# Nanobody design against L-rhamnose mutarotase

The target was L-rhamnose mutarotase from Eubacteriales, an enzyme that interconverts the anomers of L-rhamnose. Its modelled nanobody-binding site was a largely hydrophobic pocket bordered by acid-rich helices and loops.

Target sequence: MKRTGIYFEVRENKREAYIQAHENIWPEMREVLNEAGIRNYSIWNLGRKLFAYYETDDEERMQAVLDSSKVYADWRERMEEFVYIEETAGRKEWPMELVFFNQGEEKEVL

Starting nanobody: QVQLQESGGGLVQPGGSLRLSCAASGRISDNADMGWFRQAPGKGREFVASIRLRTGRTDYTDSVKGRFTISRDNAKNTMYLQMNNLKPEDTATYYCARIDLMFYGRSAEGVTHWGQGTQVTVSS

The two are predicted to dock like this:
Amino acid sequence: MKRTGIYFEVRENKREAYIQAHENIWPEMREVLNEAGIRNYSIWNLGRKLFAYYETDDEERMQAVLDSSKVYADWRERMEEFVYIEETAGRKEWPMELVFFNQGEEKEVL
Amino acid sequence: QVQLQESGGGLVQPGGSLRLSCAASGRISDNADMGWFRQAPGKGREFVASIRLRTGRTDYTDSVKGRFTISRDNAKNTMYLQMNNLKPEDTATYYCARIDLMFYGRSAEGVTHWGQGTQVTVSS
């Protein structure tokens, strides 16, 4: 199981539109995430700051599914309106280091 | 498994030009983003240029805008970096890269596959 955290930023004046786009996420986009084996995917917001977290146990499969998906390609293009992806105004996307994780499983009683 | 191989580096005088090539050995779909990064001695790998293969959209770091051009030859599965008006600060090892599809930015940490690198030296 690989656990990935990404810091990135929403464009100026695009925060509310970004949130609404995810509240109204395409059903077929949810299906792509599930087919890619992306689990426990969450995105957190504070001001312009965004924090994404997801899990996968097969990165090669994940990349192959995303790579072959027209739905995912269309979603990425849509997201360019909302998120800052250019390096020209300084770096705005960072991988985050996982410091602590607790699985939170119930103890098995025999 | 995608393998990337750079070529075209060398020694050039300030104001000169070089054309870097990146050949891919495996399938790269139009959904992929491809890019060039560079690393000067004692520094991390920094973004230089990228191209979104689906749309042809390009992006450049400020220090190379107007001087460098990224392009693709779809028939040969080859990506290029045309570097004009080269400056001493452009001296670095240049790497071809394929970018992770979960990343939106052009950071080195978002690269899934690196080439071996080609040296570019700009010296008066």

Numbering is sequential along each chain and follows no antibody scheme. Initially, the binder's CDR3 placed M102, F103 and Y104 against hydrophobic target residues, while CDR1 met target D67 and CDR2 faced target D74, E77 and E80. All structures and binding effects described here were computed, not measured.

## M102->W + Y104->F

Predicted binding was weaker than for the starting nanobody. Binder M102 had nestled among target I38, Y41, Y54, M62 and L66, and binder Y104 against target F8, M79, V83 and I85. No reliable complex emerged, so crowding by tryptophan was only a possible cause.

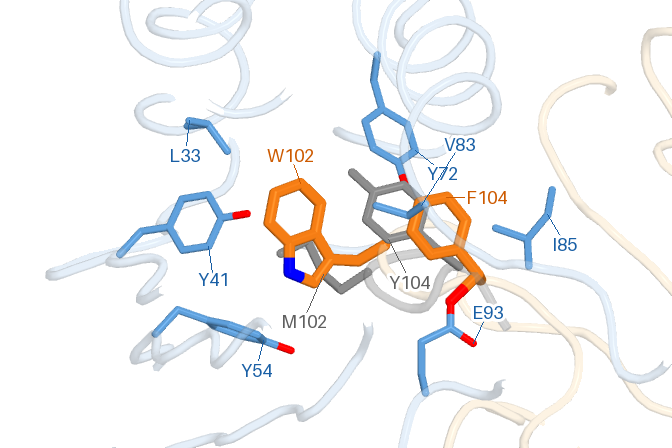
M102->W + Y104->F near target Y41, Y54 and I85, with old side chains gray, new ones orange and target residues blue. In every panel, a dashed line is a polar contact in that particular model; some don't hold up in repeat predictions, and the text doesn't count them.

## S29->Q + L101->E + S107->T

These replacements were predicted to destabilize the complex. Binder S29 had hydrogen-bonded to target D67, and binder L101 had rested against target L66 and D67. A glutamate there might repel that aspartate, but the design could not be placed with confidence.

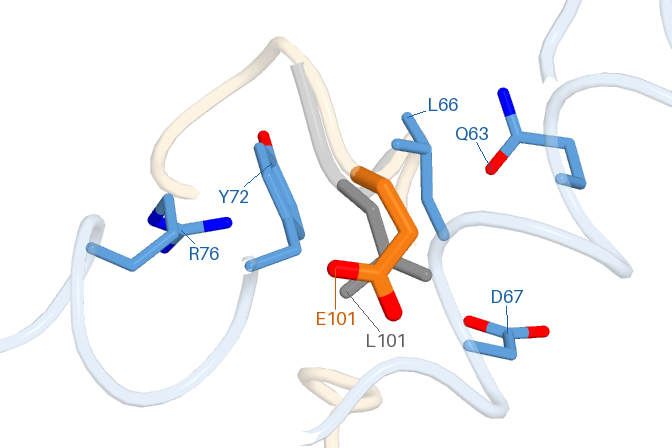
L101->E beside target Q63, L66 and D67.

## R52->Y + M102->N

Predicted affinity was far lower. The pair removed the charge that binder R52 had used to pair with target E80 and shortened the pocket-filling methionine to a polar amide. Either could have been costly, and the new binding geometry was uncertain.

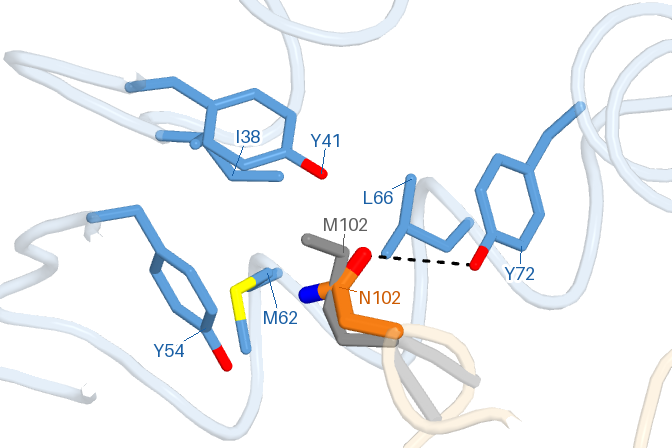
M102->N among target I38, Y41 and Y54.

## S29->M + N31->L + F103->Y

This design was predicted to bind much more weakly. Binder S29 had hydrogen-bonded to target D67, and binder N31 to the backbone of target L66, D67 and S69. Hydrophobic side chains cannot reproduce those bonds, a plausible explanation although no dependable structure was obtained.

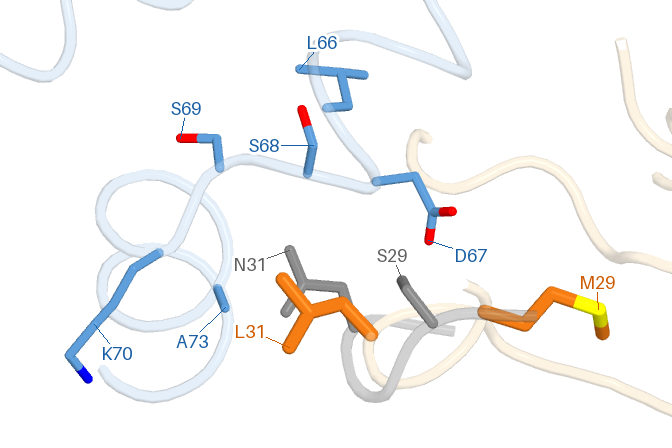
S29->M + N31->L beside target L66, D67 and S69.

## D100->G + L101->H + F103->Y

Predicted binding was stronger, and this design replaced the starting nanobody as the current lead. Binder H101 kept leucine's packing against target L66 and D67 while adding side-chain hydrogen bonds to target D67 and Y72. A ring that both packs and bonds probably suited this partly polar rim.

Binder G100 gave up a hydrogen bond to target Q63, and binder Y103 exchanged the phenylalanine's contacts for a hydrogen bond to target K2. The individual contributions could not be separated.

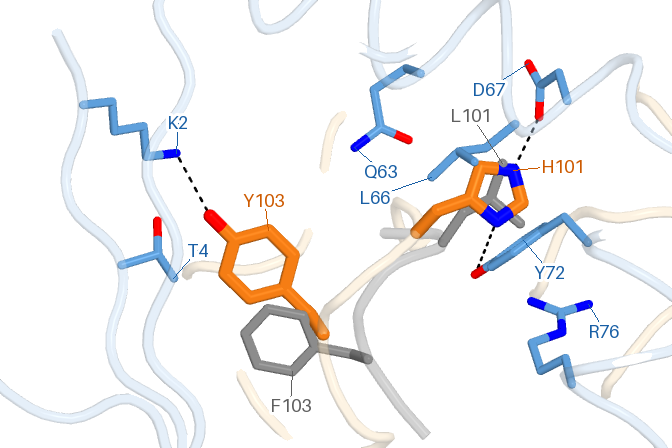
L101->H + F103->Y with target K2, D67 and Y72.

## D59->R + T112->I

The pair was predicted to stabilize the complex and was carried forward. Binder D59 had lain against target E86, acid beside acid, whereas arginine formed salt bridges with target E80 and E86. Binder I112 touched target Q63 as threonine had. Better charge matching was the likelier explanation, though it was not tested alone.

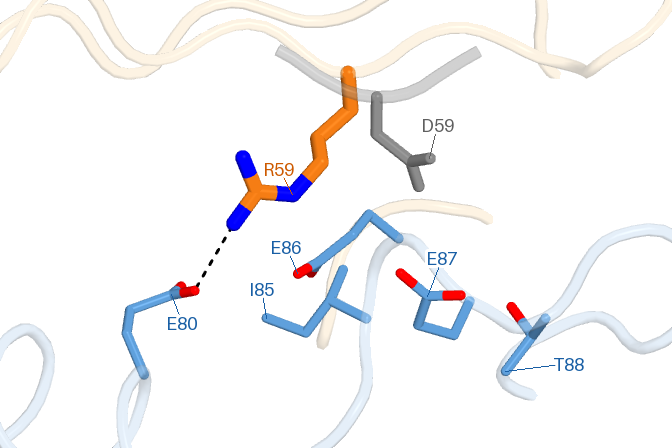
D59->R near target E80 and E86.

## R59->K + R106->Q

Predicted affinity fell below that of the current lead. Binder K59 stayed against target E86 but made neither of arginine's salt bridges, and binder Q106 lost a hydrogen bond to the backbone of target I85. Arginine's reach and multiple hydrogen-bond donors may have mattered beyond its charge.

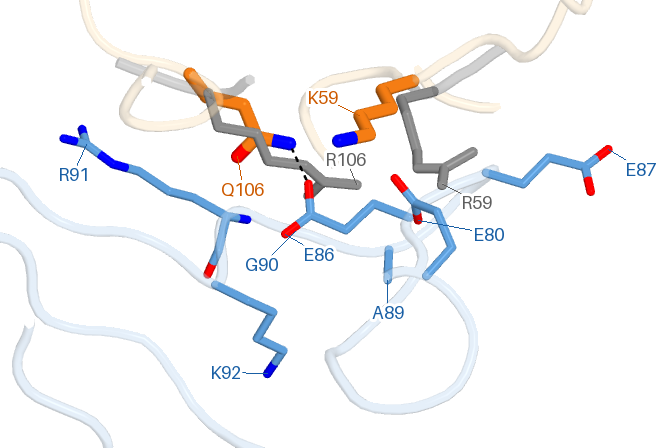
R59->K + R106->Q near target E80, E86 and K92.

## R52->M + R54->L

Predicted binding weakened sharply. Binder R52 had formed salt bridges with target E77 and E80, and binder R54 had leaned on target A73. Both hydrophobic replacements only grazed this helix, suggesting that its acidic face favored positive partners.

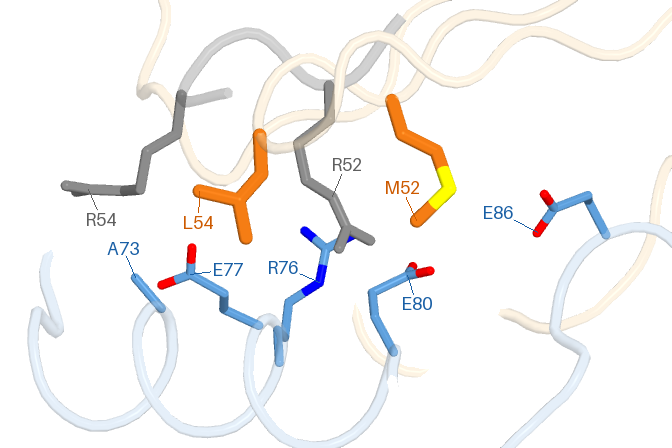
R52->M + R54->L facing target A73, E77 and E80.

## R57->Y + H101->W + M102->F

These aromatic replacements were predicted to destabilize the complex severely. Binder R57 had paired with target E77, and binder H101 had hydrogen-bonded to target D67, Y72 and R76. Lost polar contacts or added bulk around the pocket could have been responsible, but no trustworthy arrangement was found.

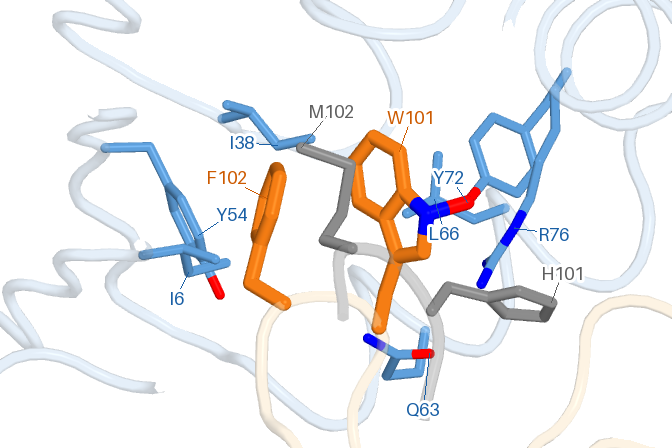
H101->W + M102->F among target Y54, L66 and Y72.

## R54->M + M102->I

The design was predicted to bind far more weakly. Binder M54 still touched target A73. Binder I102 gained a backbone hydrogen bond to target Y72 but no longer reached target Y41 or M62, so the shorter, branched side chain probably filled the pocket less well. Binder R59 also lost its salt bridge to target E86.

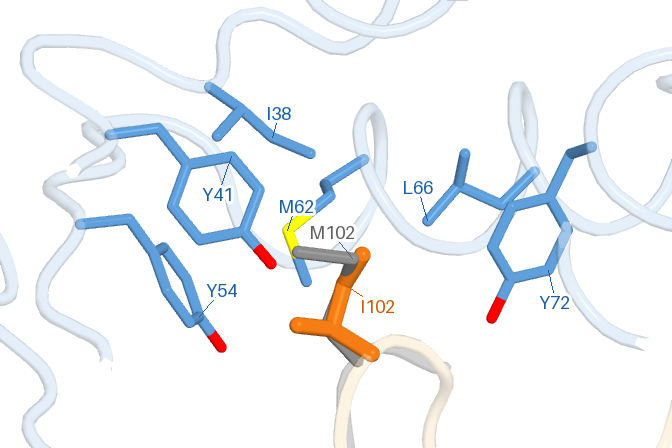
M102->I among target I38, Y41 and M62.

## N31->I + R57->K

Predicted affinity dropped steeply. Binder I31 lay against target D67, Y72 and A73 but lacked asparagine's hydrogen bonds to the target backbone. Because binder K57 still made salt bridges, to target E77 and E80, the missing CDR1 bonds seemed the more likely cause.

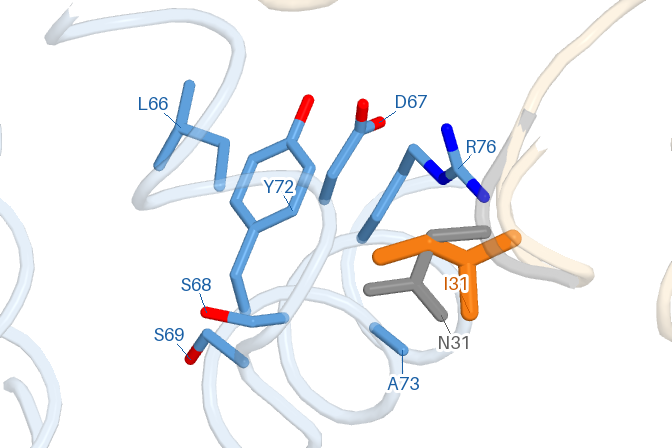
N31->I beside target D67, S69 and Y72.

## M102->E + E109->Y

This pair gave much weaker predicted binding. Binder E102 made only glancing contact with the pocket, consistent with the cost of burying a charge among hydrophobic residues. Binder Y109 retained the contact with target P95.

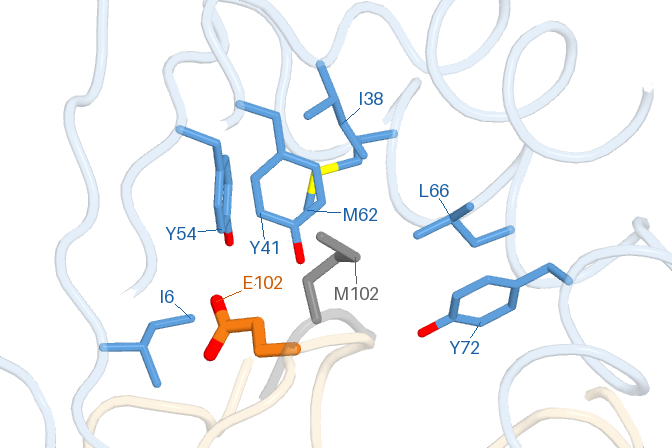
M102->E near target I38, Y54 and Y72.

## N31->D + R106->E

The added acids were predicted to destabilize the complex greatly. Binder D31 and E106 found salt bridges with target R76 and K92, respectively, but lost the old hydrogen bonds to the target backbone. The nanobody shifted, and its R52 and R57 lost their salt bridges to target E77. The new ion pairs apparently did not compensate.

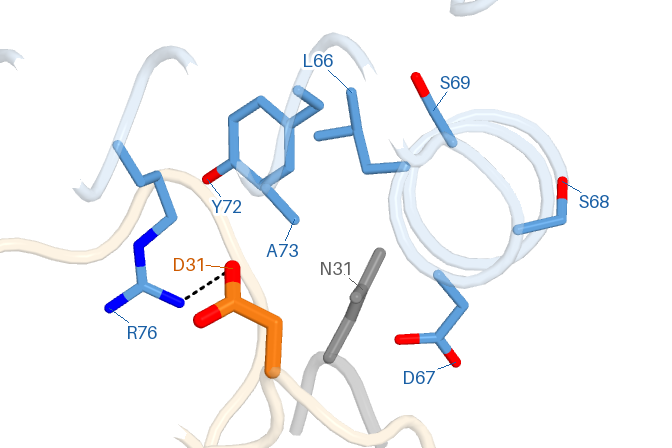
N31->D near target D67, S69 and R76.

## G100->F + R106->A

Predicted affinity was much lower. Binder G100 had only brushed target Q63, while binder R106 had engaged target I85 and E86. Phenylalanine may have distorted CDR3, and alanine lacked arginine's bonding group, but the modelled placement was too uncertain to tell which mattered.

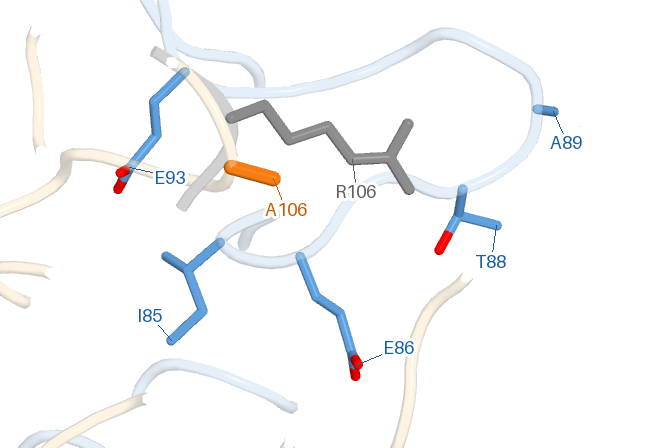
R106->A near target I85 and E86.

## H101->S + M102->F

This design was predicted to bind far more weakly than the current lead. Binder S101 still hydrogen-bonded to target Q63 and D67 but lost histidine's packing. Binder F102 occupied the pocket, reaching target L33 and Y72 while losing M62, and binder R57 and R59 lost contacts with target E80. With so much interface preserved, the contacts did not fully explain the size of the drop.

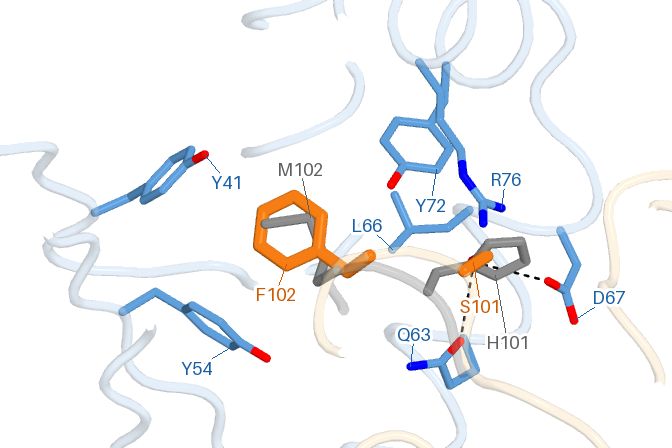
H101->S + M102->F among target Y54, Q63 and D67.

## Y104->W + S107->M

The design was predicted to bind more tightly and became the current lead. In the preceding lead, binder Y104 had contacted target I85 and E93; tryptophan kept both and also reached target F8, R76, M79, E80 and V83. Binder M107 extended serine's contact with target P95 to target I6, E93 and W94.

The backbones of binder G105 and R106 also gained hydrogen bonds to target E93. Fuller coverage of this largely nonpolar surface probably outweighed losses elsewhere, including the salt bridge from binder R52 to target E80, though neither replacement could be credited alone.

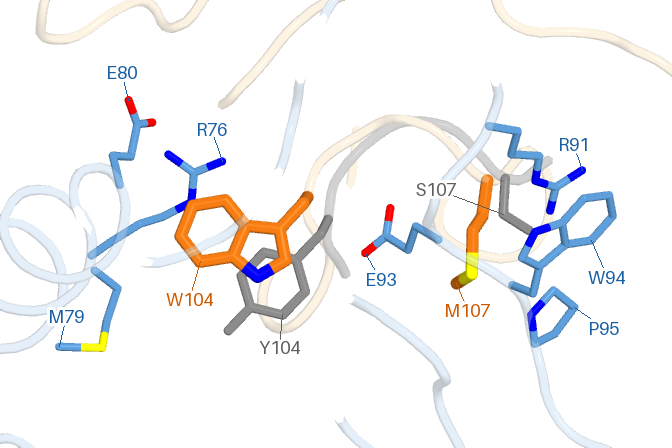
Y104->W + S107->M against target M79, E93, W94 and P95.

## R57->F + Y103->T

Predicted binding was weaker than for the new lead. Binder F57 traded a salt bridge with target E80 for packing against target I85 and E86, while binder T103 scarcely reached target E93. Binder M102 also lost contact with target M62 and L66, hinting that its aromatic neighbor had helped seat it.

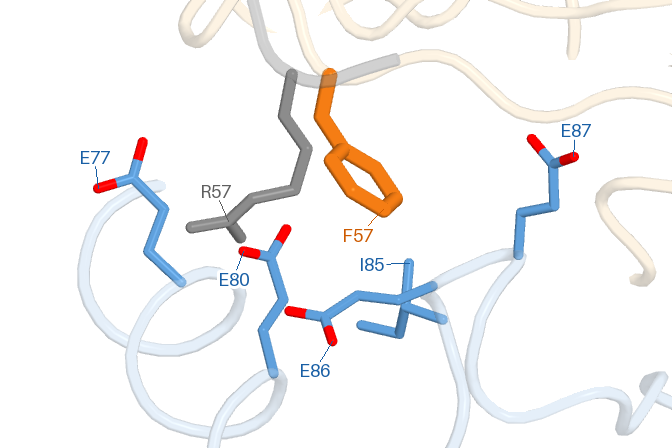
R57->F near target E80, I85 and E86.

## R52->I + R59->H + W104->N

Together these were predicted to destabilize the complex heavily. Binder N104 lost tryptophan's broad packing, and binder I52 lost the salt bridge to target E77, although binder H59 still touched target I85. The nanobody moved, and its G105 and R106 released their backbone bonds to target E93, as might follow from removing an anchor.

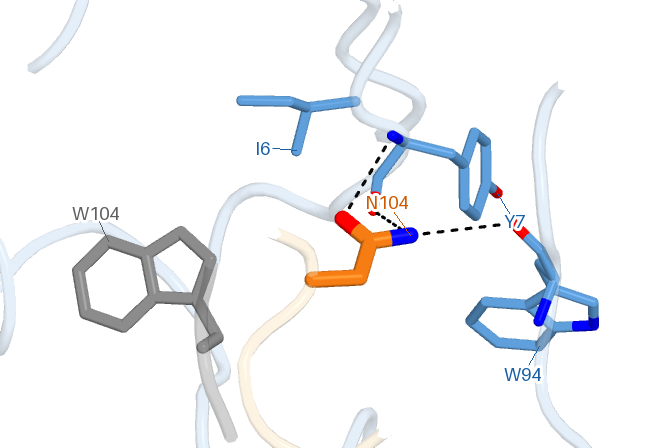
W104->N near target I6, Y7 and W94, with the old binder laid onto the new pose.

## S29->R + T58->R + Y103->A

Predicted affinity was far lower. Binder R29 touched target D67 and S68 without serine's hydrogen bond, and binder position 58 remained without a steady partner. Binder A103 lost the packing against target E93, while binder W104 lost target R76 and M79. Removing the ring may have loosened the surrounding CDR3 contacts.

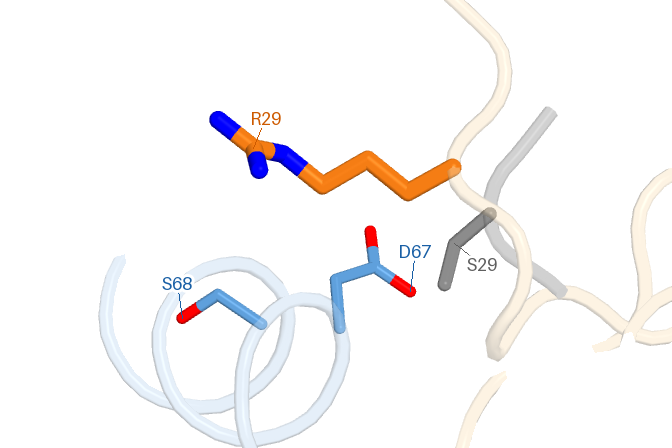
S29->R beside target D67 and S68.

## The final design

The best design was the one produced by Y104->W + S107->M, carrying D59->R + D100->G + L101->H + F103->Y + Y104->W + S107->M + T112->I in all. Its predicted binding was far stronger than that of the starting nanobody, and its interface was modelled with confidence.

Final sequence: QVQLQESGGGLVQPGGSLRLSCAASGRISDNADMGWFRQAPGKGREFVASIRLRTGRTRYTDSVKGRFTISRDNAKNTMYLQMNNLKPEDTATYYCARIGHMYWGRMAEGVIHWGQGTQVTVSS

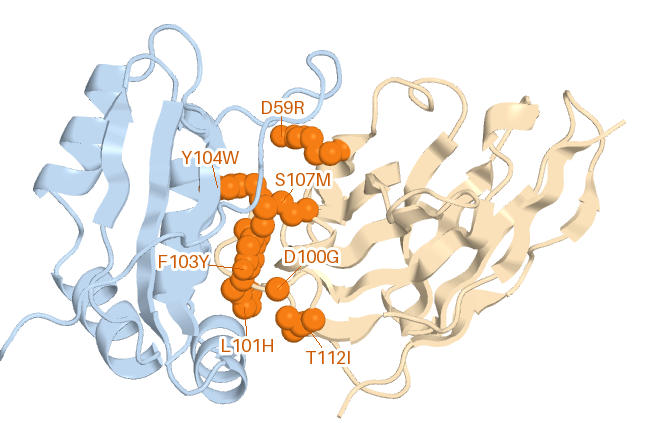
The whole final complex, with the target pale blue, the binder pale orange and side chains that differ from the start as orange spheres.

## What this target wants from a binder

Replacements were always made in groups, so preferences at single positions remain inferences. At the core, the predictions favored a CDR3 with flexible, unbranched M102 in the pocket lined by target I38, Y41, Y54, M62 and L66. They also favored a large aromatic at binder 104, against target F8, M79 and V83, and methionine at binder 107, against target W94 and P95. Alongside these, they favored histidine at binder 101 and an aromatic at 103.

Around that core, the predictions favored small polar residues in CDR1, with binder S29 and N31 bonding to the target backbone near D67. They favored arginines at binder 52, 54, 57 and 59, facing the target's acidic helix and loop, although R59's salt bridges did not persist in the final model. Binder R106 supplied a further hydrogen bond to that loop's backbone.

The predictions disfavored designs that put polar, branched or aromatic residues at binder 102, shrank the rings at 101, 103 or 104, replaced those arginines, or traded CDR1 hydrogen bonds for packing or a salt bridge.